Changes to a nanobody designed against CheY

The target was chemotaxis protein CheY from Oscillatoriales: MTNVLVVEDNLLNWKVFEKVLTKLGGFAAQLSEDVETIIEIVKANKADIILMDICLENSYYNGKPINGIEITKLLKANPHTAKVPIMLVTAIGTAKDSEHYMELSGADGFMGKPIVDHQVFISEIKSLIFAKE

The starting binder was this nanobody, numbered sequentially along its chain: QVKLEESGGGLVQAGGSLRLSCAASGSTDDLFLMGWFRQAPGKEREFVADIEWDTGKKYYADSVKGRFTIYRDNYKNTVYLQMNSLKPEDTAVYYCNAILSGSSDPYWGQGTQVTVSS

Here is the predicted structure of the unmutated complex.
């Protein structure tokens, strides 16, 4: 079963993601906002893709605040975690901005919020998982 | 809270130059990324340039590479955009943008108009 790791600090957003991912996507879904836990899950091969909601407010790493762009950069810089696909999910840019945020972060995909077409959302996730290598 | 104040916009002939400034004030201790987006009439806002605050690494949209230069003054929490070889298609409202570590909500300035006449 394909496993999606959702990085999100809003429980209402998580419940929407969880329902869409499991019922429409047929995925297993798990939640974390803790950078050390995210690293452990990825190193253990327990995540086939990360959905990175960069609208995080209370994430810390090594005692310092960290945002979703920075977490993505950190994961892509570590050879033990760099191969997992990461899709940014955010309201901070337009479709034309997606190329910049992916270059800046190293992310593999970008989806603007709000996610209005759930089938497109699931299709993009599958594309990233299978468009590897 | 962070507030962004842009300046330096105006009217200029094609081939001319302008320098934009954006000063950040308020809770700026965790600045991560500062830069510029622009929005022309009838178009979506688009990325122009930004700079990672700690490293100084710079990013440019392809349409401005070689003509625009972004740089910073850490002591003033200010970012500058030197715009050379301006073209009519550079005409837009230019918005300062900032992102902090630990906060995903971007901060935006009020915008400054740049108009390039032919």
């Amino acid at each position: 079963m394909t496993n999606v790791l959702v990085v999100e600090d809003n429980l209402l957003n998580w419940k929407v993601f969880e329902k869409v991912l499991t019922k429409l996507g047929g995925f297993a879904a798990q939640l974390s906002e803790d950078v050390e836990t995210i690293i452990e899950i990825v190193k253990a091969n327990k995540a086939d893709i990360i959905l990175m909601d960069i609208c995080l407010e209370n994430s810390y790493y090594n005692g310092k605040p960290i945002n979703g762009i920075e977490i993505t950069k950190l994961l892509k810089a570590n050879p033990h975690t760099a191969k997992v696909p990461i899709m940014l999910v955010t309201a901070i840019g337009t479709a034309k901005d997606s190329e910049h945020y992916m270059e800046l972060s190293g992310a593999d995909g970008f989806m603007g919020k709000p996610i209005v077409d759930h089938q497109v959302f699931i299709s993009e996730i599958k594309s990233l998982i299978f468009a590897k290598e | 809270q962070v507030k962004l104040e842009e300046s330096g916009g105006g009217l200029v002939q094609a081939g001319g130059s302008l320098r934009l400034s954006c000063a950040a004030s308020g809770s700026t201790d965790d600045l991560f990324l500062m830069g510029w987006f622009r929005q022309a009439p009838g178009k979506e806002r688009e990325f122009v340039a930004d700079i990672e605050w700690d490293t100084g690494k710079k990013y440019y949209a392809d349409s401005v590479k070689g003509r625009f230069t972004i740089y910073r003054d850490n002591y003033k929490n200010t970012v500058y955009l030197q715009m050379n070889s301006l073209k009519p298609e550079d005409t837009a409202v230019y918005y300062c943008n900032a992102i902090l570590s630990g906060s995903s909500d971007p901060y935006w300035g009020q915008g400054t108009q740049v108009t390039v006449s032919s």

All structures and effects on binding were computed, and none was tested in an experiment.

The first variant changed F to W at position 32 in CDR1, where the phenylalanine lay against the target's I69 and E70. The predicted verdict on binding was far worse than for the starting design, which stayed the reference. The variant could not be placed on the target with confidence. The larger indole may not have fitted the available space.

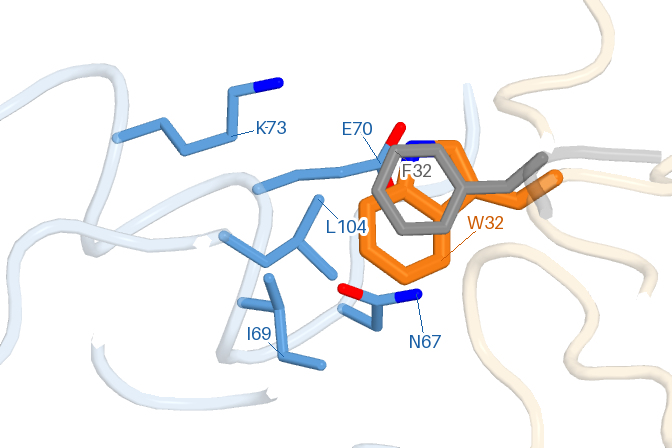
F to W at position 32, with the old side chain gray, the new one orange and target residues N67, I69, E70, K73 and L104 blue. Only one of the repeated predictions is pictured each time, with dashes for its possible hydrogen bonds; the text counts only contacts that most of the models share.

In CDR3, D to Y at position 105 replaced an aspartate that sat near the like-charged target residue E57. With tyrosine in place, the target was predicted to be engaged about as well as by the reference, which was retained. The ring rested on target C55, while binder E52 lost touch with target L104. Any relief of repulsion may have been small or offset.

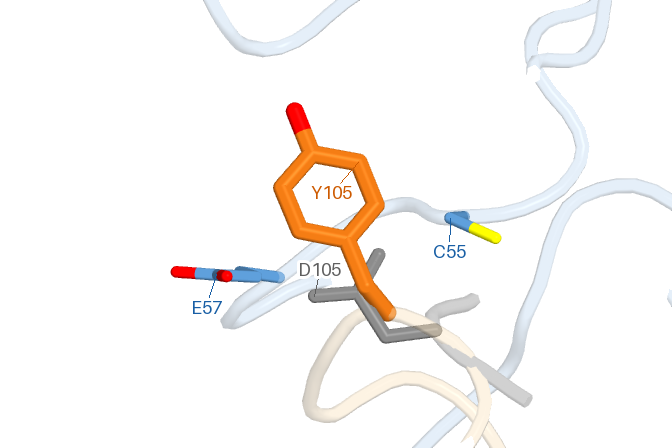
D to Y at position 105, with target residues C55 and E57.

The change of I to W at position 99 enlarged a CDR3 residue that only grazed the target's N67 and I92. Under this change, predicted affinity moved downward, and isoleucine stayed. No reliable bound structure emerged, so crowding at the base of the loop was only a possible explanation.

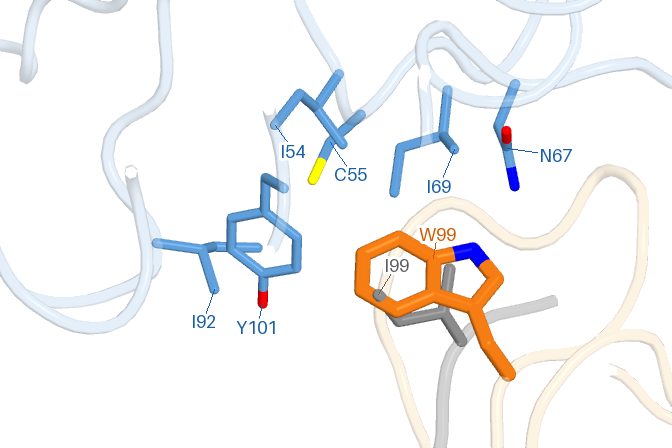
I to W at position 99, with target residues I54, C55, N67, I69, I92 and Y101.

Next came S to Y at position 101 in CDR3, where serine formed a hydrogen bond with target E70. In the model, this appeared to leave the nanobody far worse at binding, and it was dropped. The bound arrangement was uncertain, but tyrosine probably held its hydroxyl too far out to stand in for serine's.

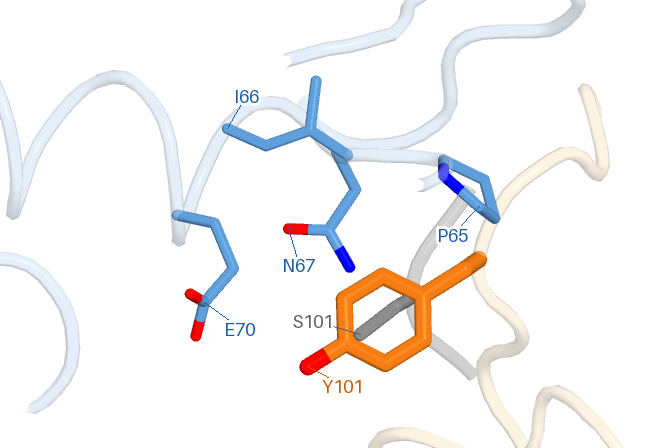
S to Y at position 101, with target residues P65, I66, N67 and E70.

G to R at position 102 added a long side chain where CDR3 had brushed the target's L56, E57, P65, I66, N67 and E70. This variant was expected to bind more tightly than the reference and took its place. Arginine lay against target E57, Y60 and P65 and hydrogen-bonded to Y60, while binder S101 gained contact with target P65. The added surface and a positive charge beside a glutamate plausibly helped.

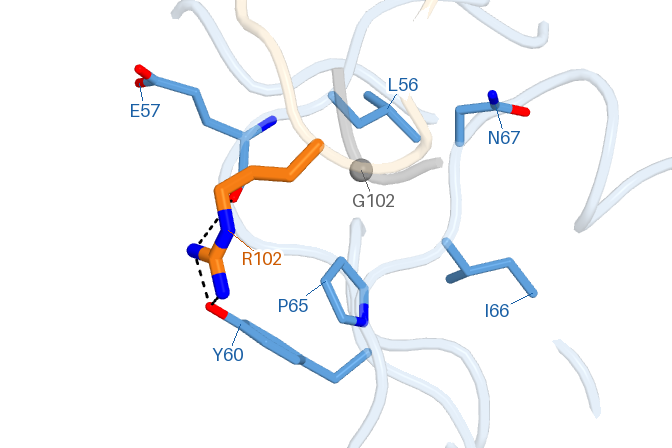
G to R at position 102, with target residues L56, E57, Y60, P65, I66 and N67.

In CDR2, E to L at position 52 replaced a glutamate that formed a salt bridge with target K73. The computed verdict was improved binding, and the change was carried forward. Leucine sat against target L104, and binder F32 gained contact with target N67. A nonpolar partner for L104 seemed worth more than the ion pair, whose formation carries a cost in shed water.

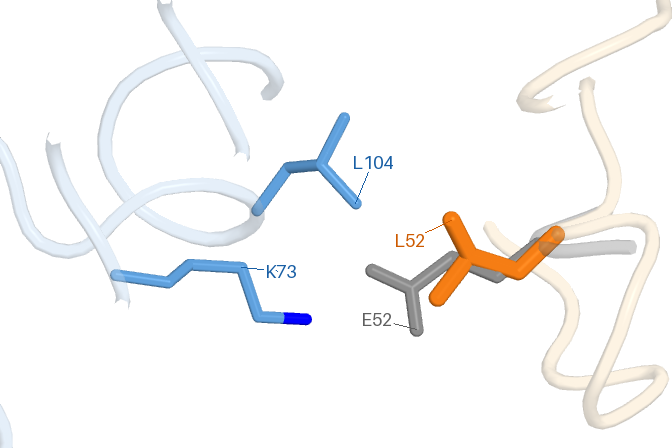
E to L at position 52, with target residues K73 and L104.

D to N at position 30 neutralized a CDR1 residue that was only just in contact with target P65. With asparagine in place, the modelled binder engaged the target better than the reference did, and it became the new reference. The contact remained faint and did not explain the gain. Carrying less negative charge toward a surface bearing E57 and E70 may have contributed.

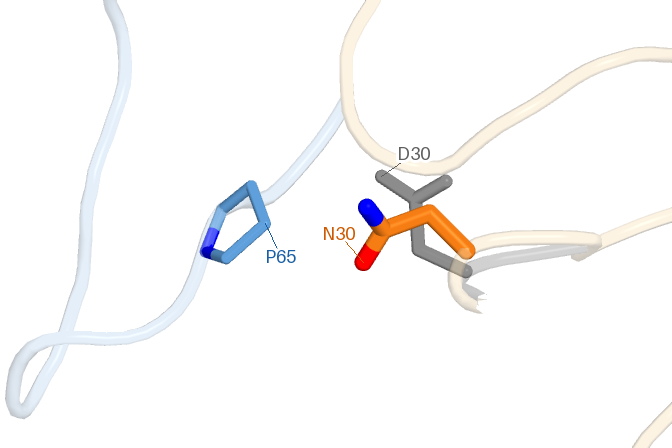
D to N at position 30, with target residue P65.

One variant combined G to D at position 56, L to A at position 100 and R to G at position 102. In CDR2, binder G56 had no consistent partner. In CDR3, the backbone of L100 hydrogen-bonded to target N67, while R102 touched target E57 and P65 and hydrogen-bonded to Y60. Under these changes, predicted affinity moved upward, and all three were kept.

Binder D56 and A100 made no lasting contact, and the restored G102 only skimmed target L56, E57, P65 and I66. Binder S101 traded backbone-to-backbone hydrogen bonds with target I66 and N67 for packing against I66 and a different hydrogen bond to N67. The loop may have settled into a better fit, but no single change could be credited.

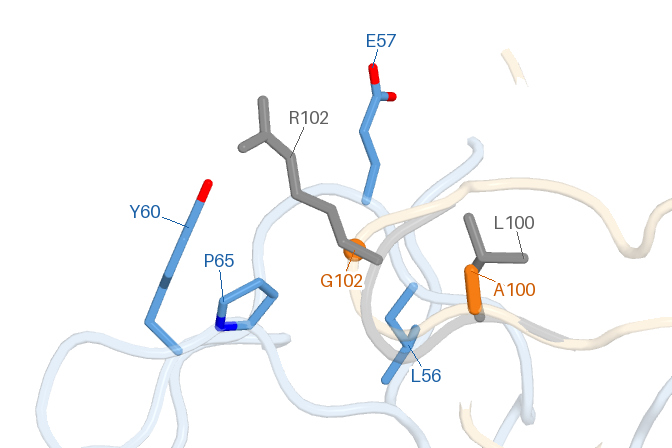
R to G at position 102 and L to A at position 100, with target residues L56, E57, Y60 and P65.

D to Q at position 50 altered a CDR2 aspartate that touched and hydrogen-bonded to target H100. In the model, this appeared to leave the nanobody worse at binding, so aspartate remained. Glutamine hydrogen-bonded to target H100 and Y101 and leaned on Y101. Binder F32 and L33 gained contact with target L104 and Y101, respectively, while binder E46 lost its packing against target K96. The extra contacts did not explain the decline, though a short, charged acceptor may have suited the histidine better.

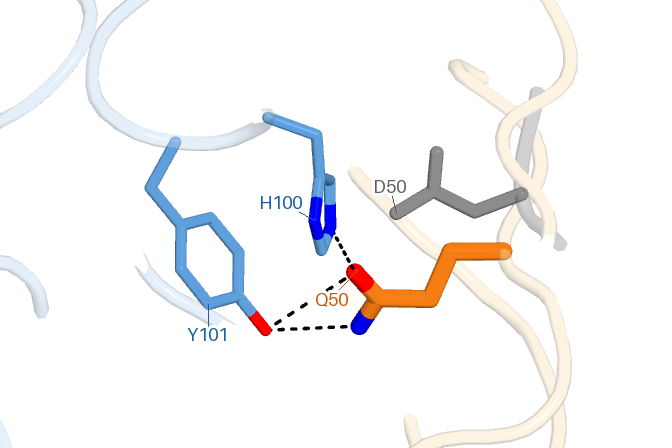
D to Q at position 50, with target residues H100 and Y101.

F to L at position 32 replaced the ring that now spanned target N67, I69 and E70. This variant was expected to bind far less tightly than the reference and was set aside. Leucine still reached I69 and E70 but not N67, and binder L33 came away from target L104. Together with the tryptophan result, this suggested a site closely matched to phenylalanine's size and shape.

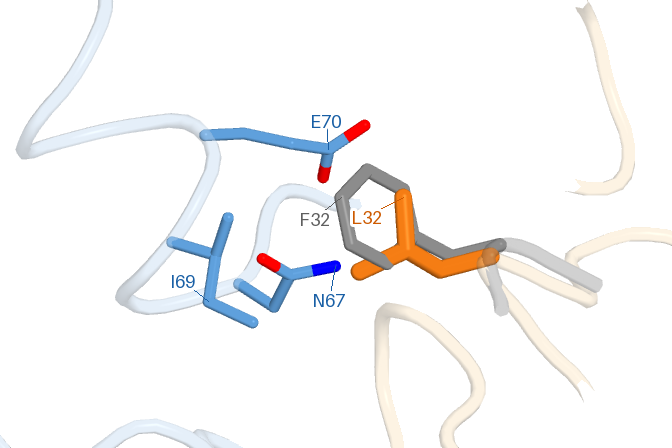
F to L at position 32, with target residues N67, I69 and E70.

S to A at position 104 removed the hydroxyl from a CDR3 residue that by now rested against target E57. The predicted verdict was roughly steady binding, and the reference stood. Alanine made the same contact, implying that the hydroxyl contributed little at this stage.

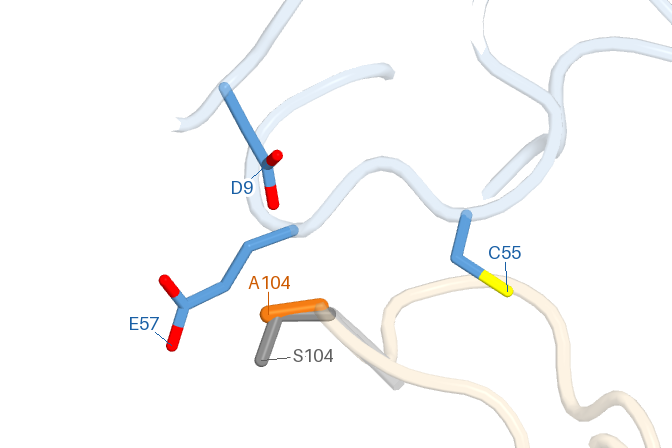
S to A at position 104, with target residues D9, C55 and E57.

S to K at position 104 put a positive charge at the same contact with target E57. With lysine in place, the target was predicted to be held about as well as by the reference, so serine stayed. Lysine touched E57 without forming a salt bridge, and binder E44 picked up a contact with target T94. The position was probably exposed enough to accept quite different side chains.

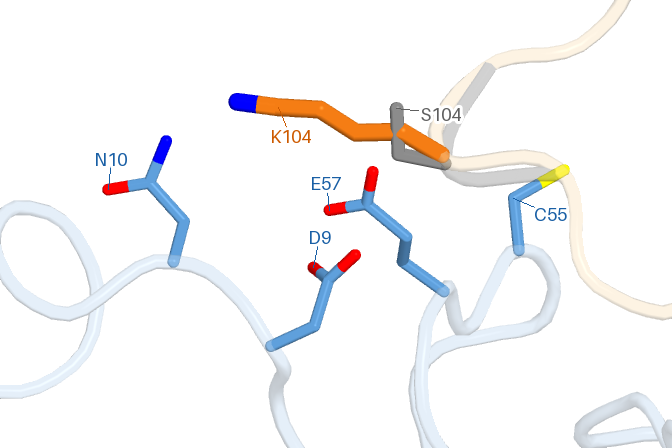
S to K at position 104, with target residues D9, N10, C55 and E57.

In CDR2, Y to R at position 59 replaced a ring lying against target H100 and L104. Under this change, computed affinity moved sharply downward, and tyrosine was retained. Arginine touched target H100, E103 and L104, formed a salt bridge with E103 and hydrogen-bonded to the backbone of H100, but binder L33 lost contact with target L104. The polar bonds apparently could not replace aromatic packing on this helix.

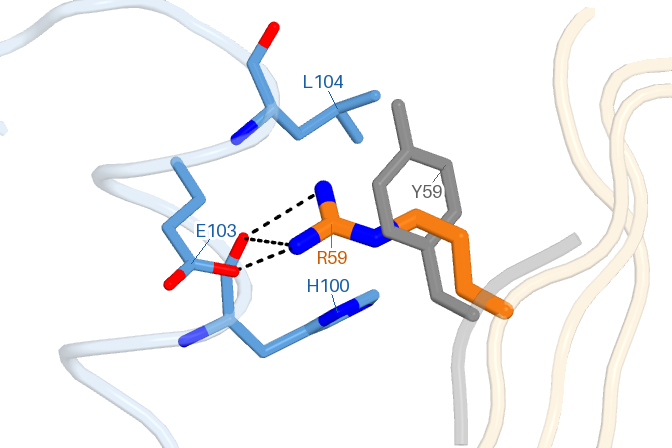
Y to R at position 59, with target residues H100, E103 and L104.

D to N at position 105 took the charge off a residue that now only grazed target C55. In the model, this appeared to leave the nanobody no better or worse at binding, and it was not adopted. Asparagine kept the same light contact, suggesting that the charge mattered little here.

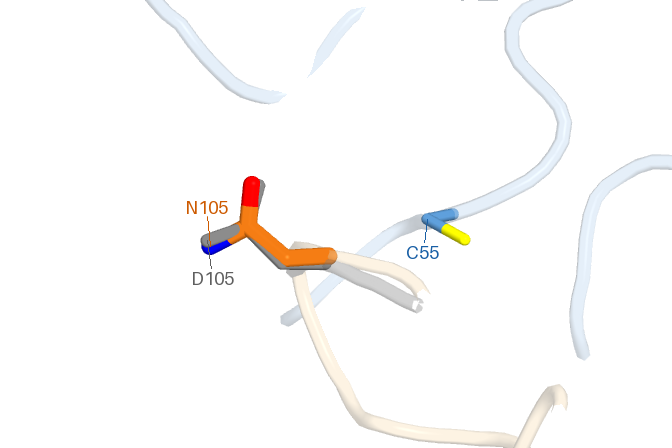
D to N at position 105, with target residue C55.

D to E at position 105 kept the charge and lengthened the side chain beside target C55. This variant was expected to bind about as well as the reference, which was unchanged. The contact stayed marginal. As with tyrosine and asparagine, the result fitted a tolerant position at the edge of the interface.

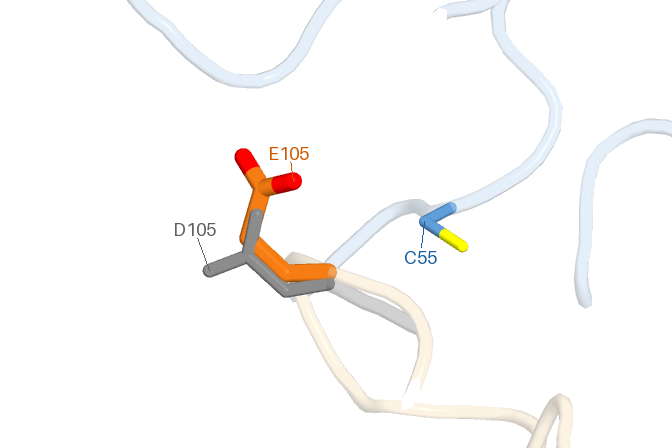
D to E at position 105, with target residue C55.

L to F at position 52 put an aromatic ring where leucine met target L104. The computed verdict was much worse binding, and leucine stayed. Phenylalanine still touched L104, but binder L33 lost its contact with that residue, and binder E46 no longer packed against target K96. The bulkier ring likely displaced its neighbors along the helix.

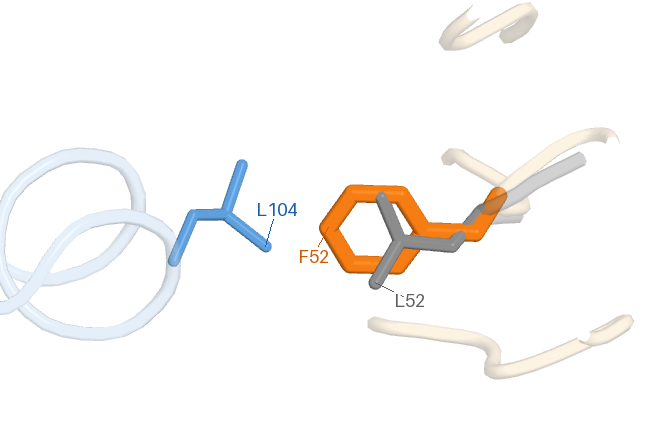
L to F at position 52, with target residue L104.

The best design overall came from the three-change variant and was predicted to bind far better than the start, with a confidently modelled interface. Its net changes were D to N at position 30, E to L at position 52, G to D at position 56 and L to A at position 100.

Its sequence was: QVKLEESGGGLVQAGGSLRLSCAASGSTDNLFLMGWFRQAPGKEREFVADILWDTDKKYYADSVKGRFTIYRDNYKNTVYLQMNSLKPEDTAVYYCNAIASGSSDPYWGQGTQVTVSS

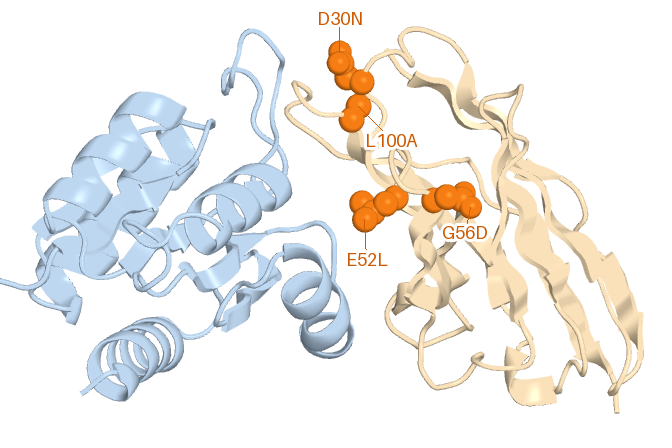
The whole final complex, with the target pale blue, the binder pale orange and the side chains that differ from the start as orange spheres.

Against the target helix bearing H100 and L104, the predictions favored a binder with leucine at 52, tyrosine at 59 and a short acidic side chain at 50. Binder L33 also met target L104, and three of the largest setbacks came with loss of that contact. Framework residues E46 and F47, which were never varied, held target K96 and D97. Around target N67, I69 and E70, the predictions favored phenylalanine at binder position 32 and a small hydrogen-bonding serine at 101, with isoleucine at 99 against target I54 and I92, and neutral asparagine at 30. Binder positions 104 and 105 tolerated every change tried, and arginine at 102 helped in one background but was not needed in the best design. The models disfavored larger aromatic side chains at 32, 52, 99 and 101, leucine at 32, and trading the residues at 50 or 59 for ones that made more polar bonds.